# Design review: a minibinder against an Actinomycetes cupin domain-containing protein

Target sequence, possibly one domain of the protein: MSNGYSIPVVRLHADDEGESHFDDERFSFAMAEFAPPAPAILVSPAAAATRSLFLALPDGWSGPAHPAPTRQLMVLMSGAIEVTASDGECRRFAAGDVLLVEDTTGKGHTTRSVAPDSVAVVVQA

Starting binder, 91 residues: GLREQIRVVFGQMDETYAKHMGAIDEAAVARKAARETGSEELRAEYLARAEELKAERNAYARLYSAQFNRLMDLNDQLFAEDGTSMVPNMF

The target site comprised a pocket lined by L53, L55, M74 and T111, a loop from H66 to T70, another from T104 to K107, and an acidic patch from D15 to E17. The binder met it with two helices and a C-terminal tail.

All structures and outcomes here were computed, and none was checked by experiment. Each step mutated the incumbent, the best design so far, and was compared with it.

## The P69 loop and the pocket

Step 1 changed A to H at position 61 and F to Q at position 68, on helix 2. The alanine had rested on target T105, the phenylalanine on P69 and Q124. What came out was a large decline in predicted binding, with no reliable placement of the binder. Crowding or lost hydrophobic contact could have been responsible.

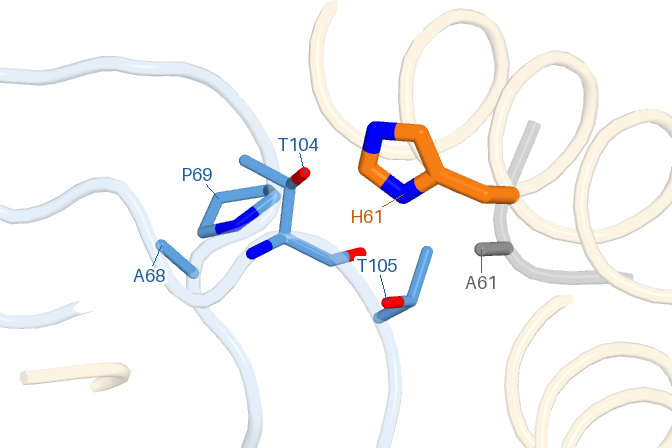
A to H at position 61, old side chain gray and new orange, with target A68, P69, T104 and T105 in blue. The close-ups each come from a single predicted structure, whose polar contacts are dashed; the text goes by what most predictions agree on, which may be fewer bonds.

Step 2 changed R to L at position 31, on helix 1 against target E17, and F to W at position 91, which had occupied the pocket. Introducing these kept predicted affinity about level, and the incumbent stayed. The leucine only grazed E17. The tryptophan lay against target L53, L55 and W61, with backbone hydrogen bonds to H66, H109 and T111, perhaps offsetting contacts lost at the acidic patch.

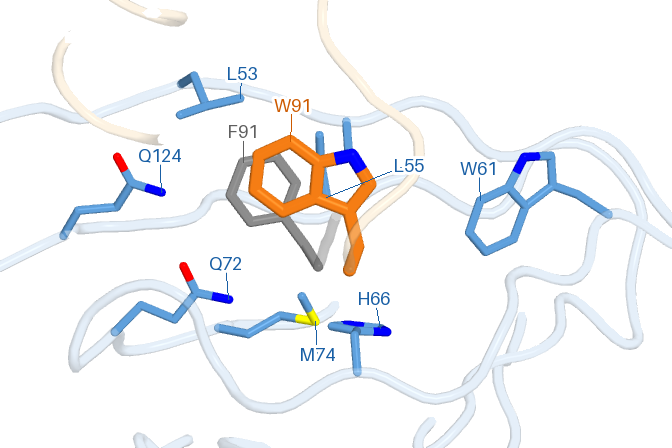
F to W at position 91, with target L53, L55, W61 and H66.

Step 3 changed I to W at position 24, on helix 1 against target G106, and F to L at position 68, over target P69 and Q124. The predicted change in binding was a large decrease. No dependable pose emerged; tryptophan may have been too bulky, or leucine too small.

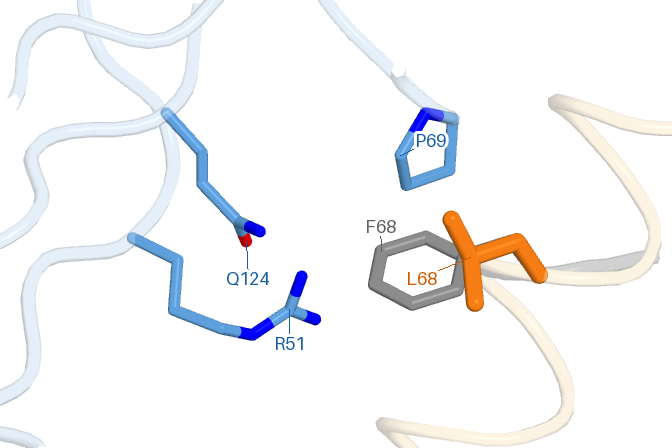
F to L at position 68, overlaid on the incumbent's pose, with target R51, P69 and Q124.

## The acidic patch and the tail

Step 4 changed R to Q at position 57 and N to G at position 69, both on helix 2. The arginine had hydrogen-bonded to target T105 and the backbone of D15 and D16; the asparagine had only brushed R51. The computed verdict was an impaired binder. Glutamine made none of those bonds, and binder H20 and K54 lost contacts, although binder D76 gained a salt bridge to target R51. Shorter reach was a likely cause, and glycine may also have loosened the helix.

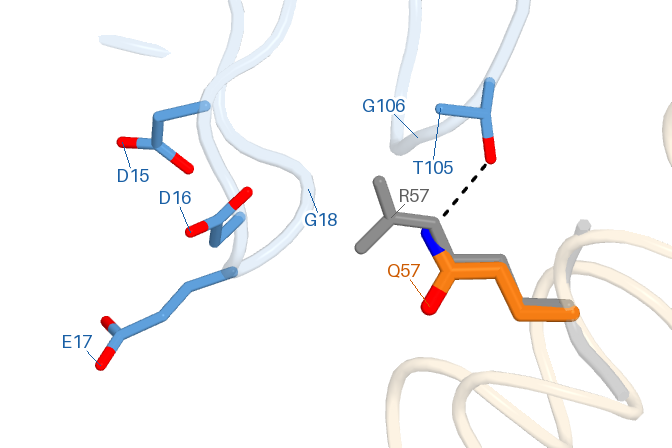
R to Q at position 57, with target D15, D16, T105 and G106.

Step 5 changed K to E at position 54, salt-bridged to target D16, and M to Q at position 90, which had touched and backbone-bonded to target H66. The result was a steep fall in predicted binding, and the complex could not be modelled with confidence. Placing a carboxylate beside the acidic patch plausibly caused repulsion, though neither mutation was tested alone.

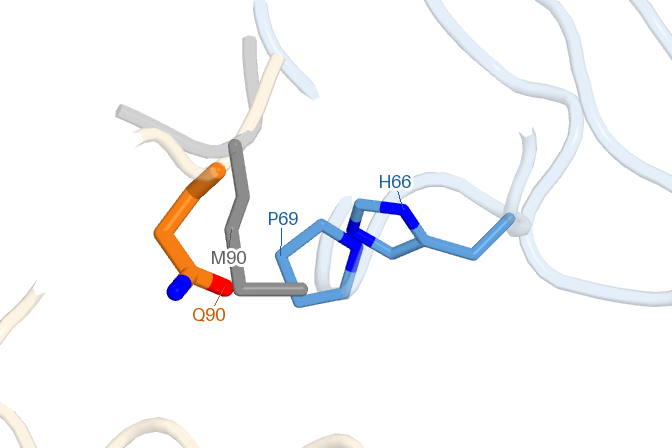
M to Q at position 90, with target H66 and P69.

Step 6 changed M to T at position 90, beside target H66, and F to L at position 91, in the pocket. These mutations left predicted affinity much the same and were not kept. Threonine hydrogen-bonded to target Q72, while leucine met L55, L57, M74 and T111. The pocket apparently did not require an aromatic ring.

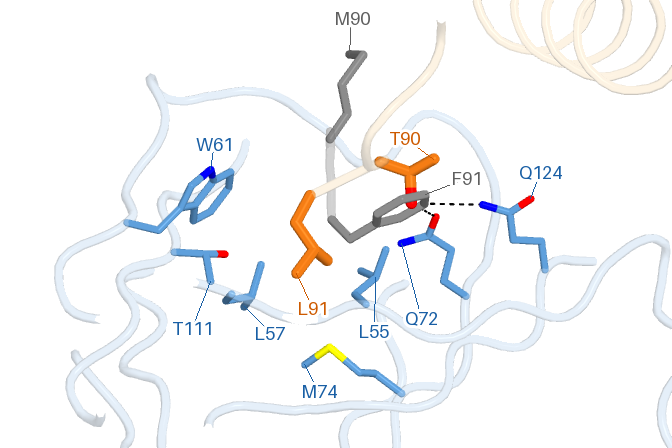
F to L at position 91 and M to T at position 90, with target L55, L57, Q72, M74 and T111.

Step 7 changed Y to L at position 17, on helix 1 against target P67, and F to I at position 91, which had contacted target L53, L55, Q72, M74, T111 and V122. The change in predicted binding was an increase, and this variant became the incumbent. Leucine kept the P67 contact, whereas isoleucine settled only against T111. Binder F68 also reached target T70, and binder D76 formed a salt bridge with target R51. The benefit may have come from a small reseating of helix 2, since the pocket contacts did not explain it.

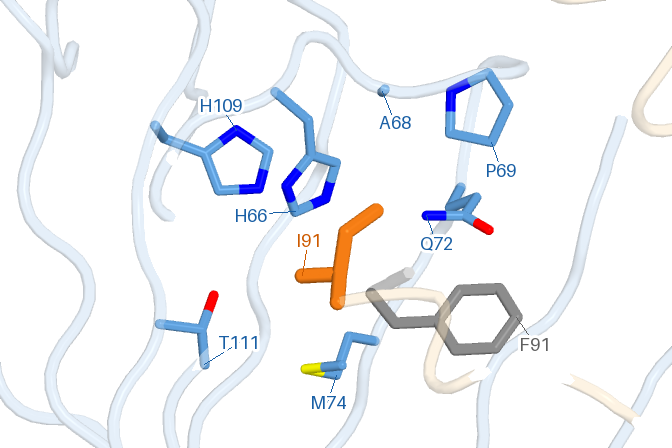
F to I at position 91, with target H66, Q72, M74, H109 and T111.

## Helix 2 across the target loops

Step 8 changed R to K at position 57, bonded to target T105 and the D16 backbone, and A to M at position 61, against T105. The verdict was a weaker predicted binder. Lysine held T105 but lost D16, and methionine spread over target P67, P69, T104 and T105. Positive charge alone may not have replaced arginine's branched hydrogen-bonding group, or methionine may have crowded the loops.

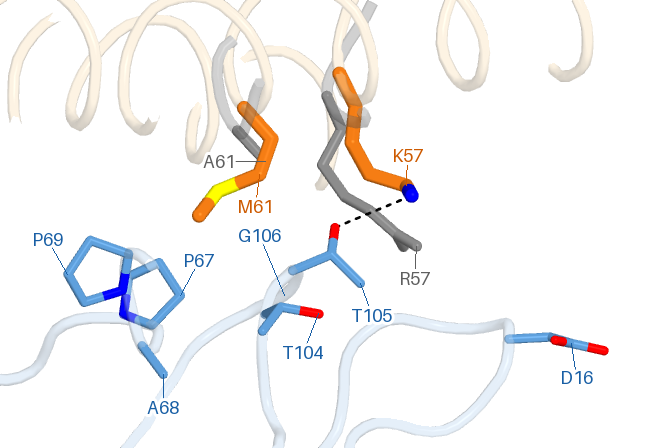
A to M at position 61 and R to K at position 57, with target D16, P67, P69 and T105.

Step 9 changed A to Y at position 61, against target T105, and F to V at position 68, over target P69, T70 and Q124. What followed was a large drop in predicted binding. Tyrosine touched target P67 and T104 and bonded to the backbone of A68 and P69. Valine kept only P69, which binder Y64 no longer contacted. The tyrosine may have wedged the helix outward while valine left surface uncovered.

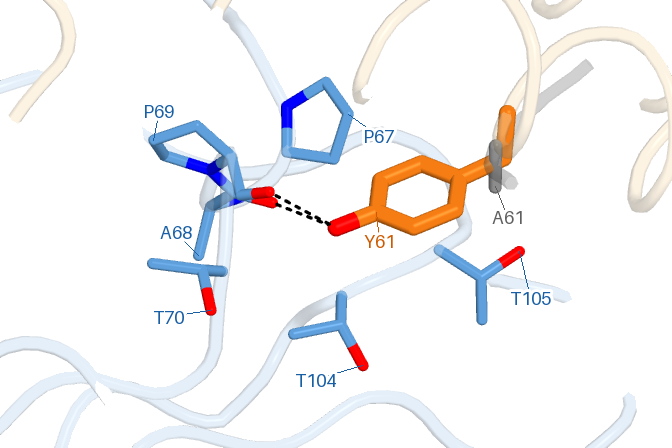
A to Y at position 61, with target P67, A68, P69 and T104.

Step 10 changed I to S at position 24, against target G106 and K107, and F to Y at position 68, over target P69, T70 and Q124. Introducing the pair lowered predicted affinity. Serine scarcely reached its loop; tyrosine lost T70 but kept the other contacts and hydrogen-bonded to Q124. With the ring preserved, lost hydrophobic contact at position 24 seemed the likelier cause.

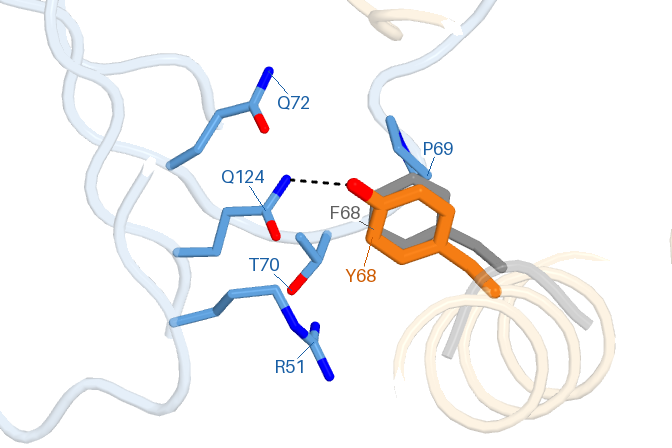
F to Y at position 68, with target P69, T70 and Q124.

Step 11 changed A to G at position 59, on helix 2, and D to E at position 82, in the following loop. Neither residue had consistently touched the target. Predicted binding showed essentially no change, and the incumbent stood. The replacements made no lasting contact either, which probably explained the indifference.

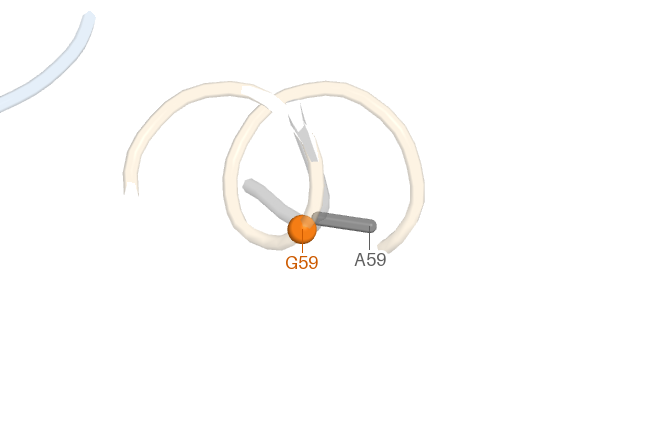
A to G at position 59, with no target residue near enough to draw.

Step 12 changed S to I at position 65, hydrogen-bonded to the target P69 backbone, and M to V at position 90, by then only skimming target H66, Q72 and Q124. The variant was computed to be a poorer binder. Valine contacted P69 and backbone-bonded to Q72, but isoleucine made only glancing contact. Losing the serine hydroxyl probably outweighed the gains in the tail.

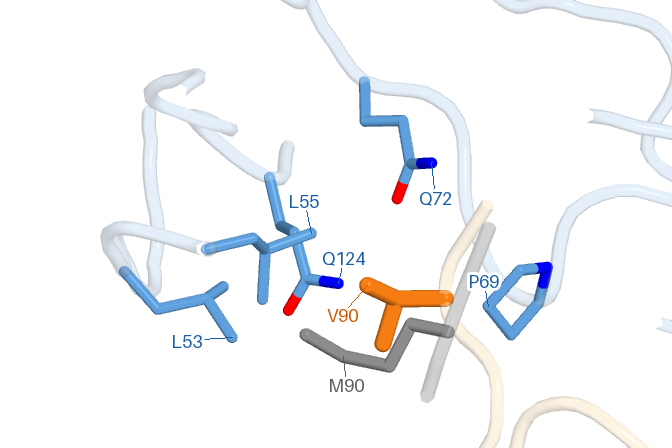
M to V at position 90, with target P69, Q72 and Q124.

Step 13 changed R to E at position 57, bonded to target D16 and T105, and Y to A at position 64, against target P69. Together they brought a sharp decline in predicted binding and no trustworthy pose. Glutamate could not donate arginine's hydrogen bonds and was probably repelled by the acidic patch, while alanine would have uncovered the proline.

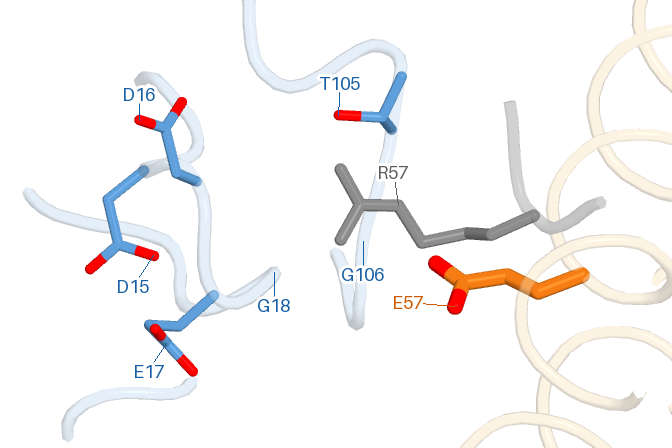
R to E at position 57, with target D15, D16, E17 and T105.

## Around T105 and Q124

Step 14 changed H to Q at position 20, on helix 1, and N to D at position 69. The histidine had lain against and hydrogen-bonded to target T105 and G106; the asparagine had no regular partner. The pair roughly maintained predicted affinity and was not carried forward. Glutamine preserved the hydrogen bonds, suggesting that the ring was dispensable, and aspartate only brushed target R51.

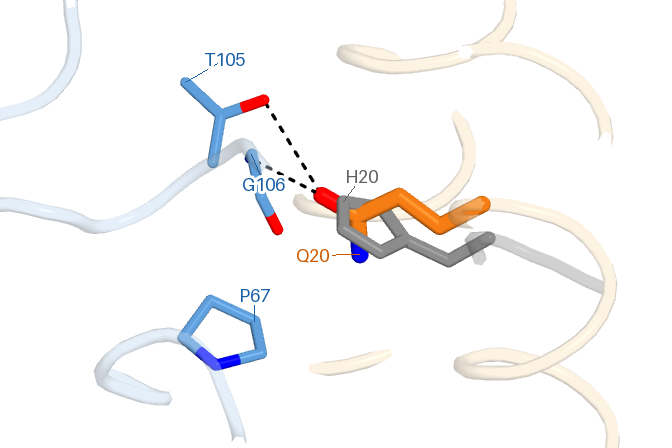
H to Q at position 20, with target P67, T105 and G106.

Step 15 changed A to Y at position 30, on helix 1 and out of steady contact, and F to Y at position 68, over target P69, T70 and Q124. Predicted binding registered an increase, giving a new incumbent. Binder Y68 again traded T70 for a hydrogen bond to Q124, and binder R57 regained the target D15 backbone. Binder Y30 found no lasting partner, so its contacts explained nothing. The contrast with step 10 suggested that serine at position 24 had hurt there, that Y30 helped indirectly here, or both.

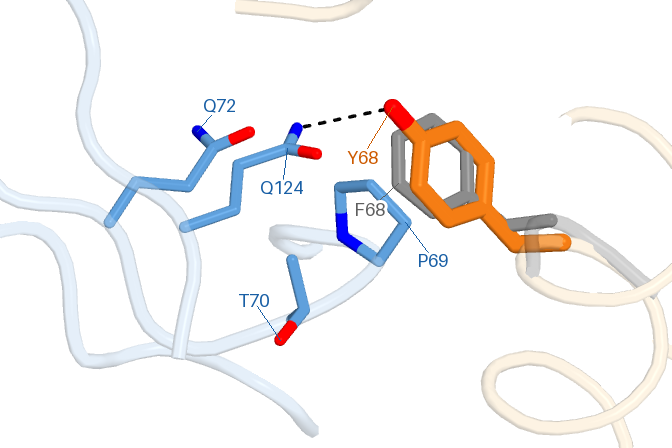
F to Y at position 68, with target P69, T70, Q72 and Q124.

Step 16 changed H to E at position 20, against target T105 and G106, and S to L at position 65, bonded to the target P69 backbone. The modelled verdict was a weakened binder. Glutamate kept histidine's hydrogen bonds but not its packing, leucine exchanged serine's bond for contact with target T70, and binder D73 lost its salt bridge to target R51. As in step 12, the missing hydroxyl was a plausible cause, though the added charge could have contributed.

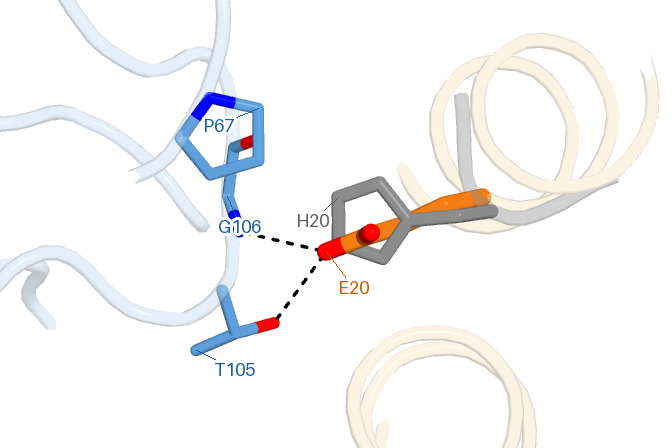
H to E at position 20, with target P67, T105 and G106.

Step 17 changed N to D at position 58, which had grazed target T105, and Y to F at position 68, which had covered target P69 and bonded to Q124. The outcome was an improvement in predicted binding, and both mutations entered the incumbent. Aspartate hydrogen-bonded to T105, which lost its bond to binder H20, and phenylalanine recovered target T70. In the tail, N89 bonded to target H66 and M90 met target L53. A stronger acceptor beside T105 may have helped, but its effect was not isolated.

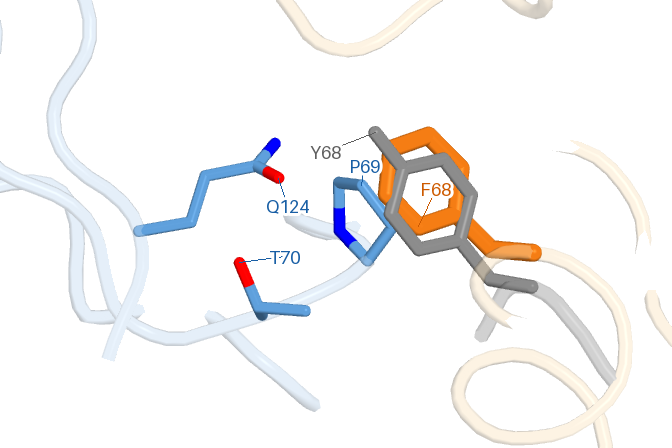
Y to F at position 68, with target P69, T70 and Q124.

Step 18 changed L to Y at position 17, against target P67, and R to Q at position 57, bonded to target D16 and T105. Introducing them greatly lowered predicted affinity. Tyrosine added contact with target H66 and a bond to the K107 backbone, but glutamine hardly reached T105, binder D58 lost its bond there, and the tail's contacts shifted. Since the starting design had accommodated this tyrosine, losing arginine seemed the likelier cause.

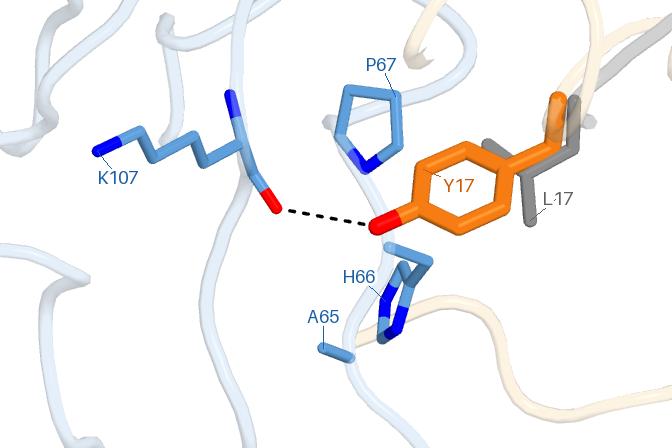
L to Y at position 17, with target H66, P67 and K107.

## The whole interface

The best design was the incumbent from step 17, predicted to bind far better than the start. It carried Y to L at position 17, A to Y at position 30, N to D at position 58 and F to I at position 91.

Final sequence: GLREQIRVVFGQMDETLAKHMGAIDEAAVYRKAARETGSEELRAEYLARAEELKAERDAYARLYSAQFNRLMDLNDQLFAEDGTSMVPNMI

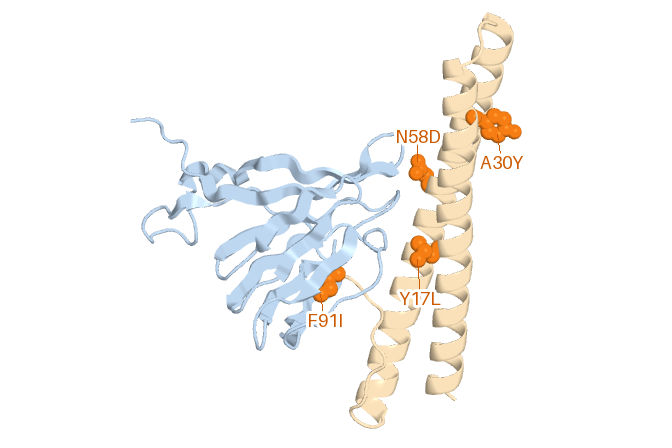
The final complex, with the target pale blue, the binder pale orange and side chains that differ from the start as orange spheres.

The predictions favored arginine at binder position 57, linking the target's D16 backbone to T105; every variant that replaced it fared worse, even with lysine. Nearby, they favored lysine at 54, aspartate at 58 and a small residue at 61. Over target P69, they favored aromatic rings at binder positions 64 and 68, with serine at 65 bonding to the backbone. Both phenylalanine and tyrosine served at 68.

On helix 1, the preferred designs had leucine at 17 against target P67, histidine or glutamine at 20 for hydrogen bonding, and isoleucine at 24 against target G106 and K107. The pocket was more permissive, accepting several hydrophobic residues at binder position 91. In the final model, isoleucine there contacted target L55, L57, W61, M74 and T111.

Because mutations came in pairs, these preferences remained inferences. With that caution, the predictions argued against glutamate at binder positions 54 and 57, bulk at 61, hydrophobic replacements at 65, loss of the ring at 64 or 68, and a much larger or a small polar side chain at 24.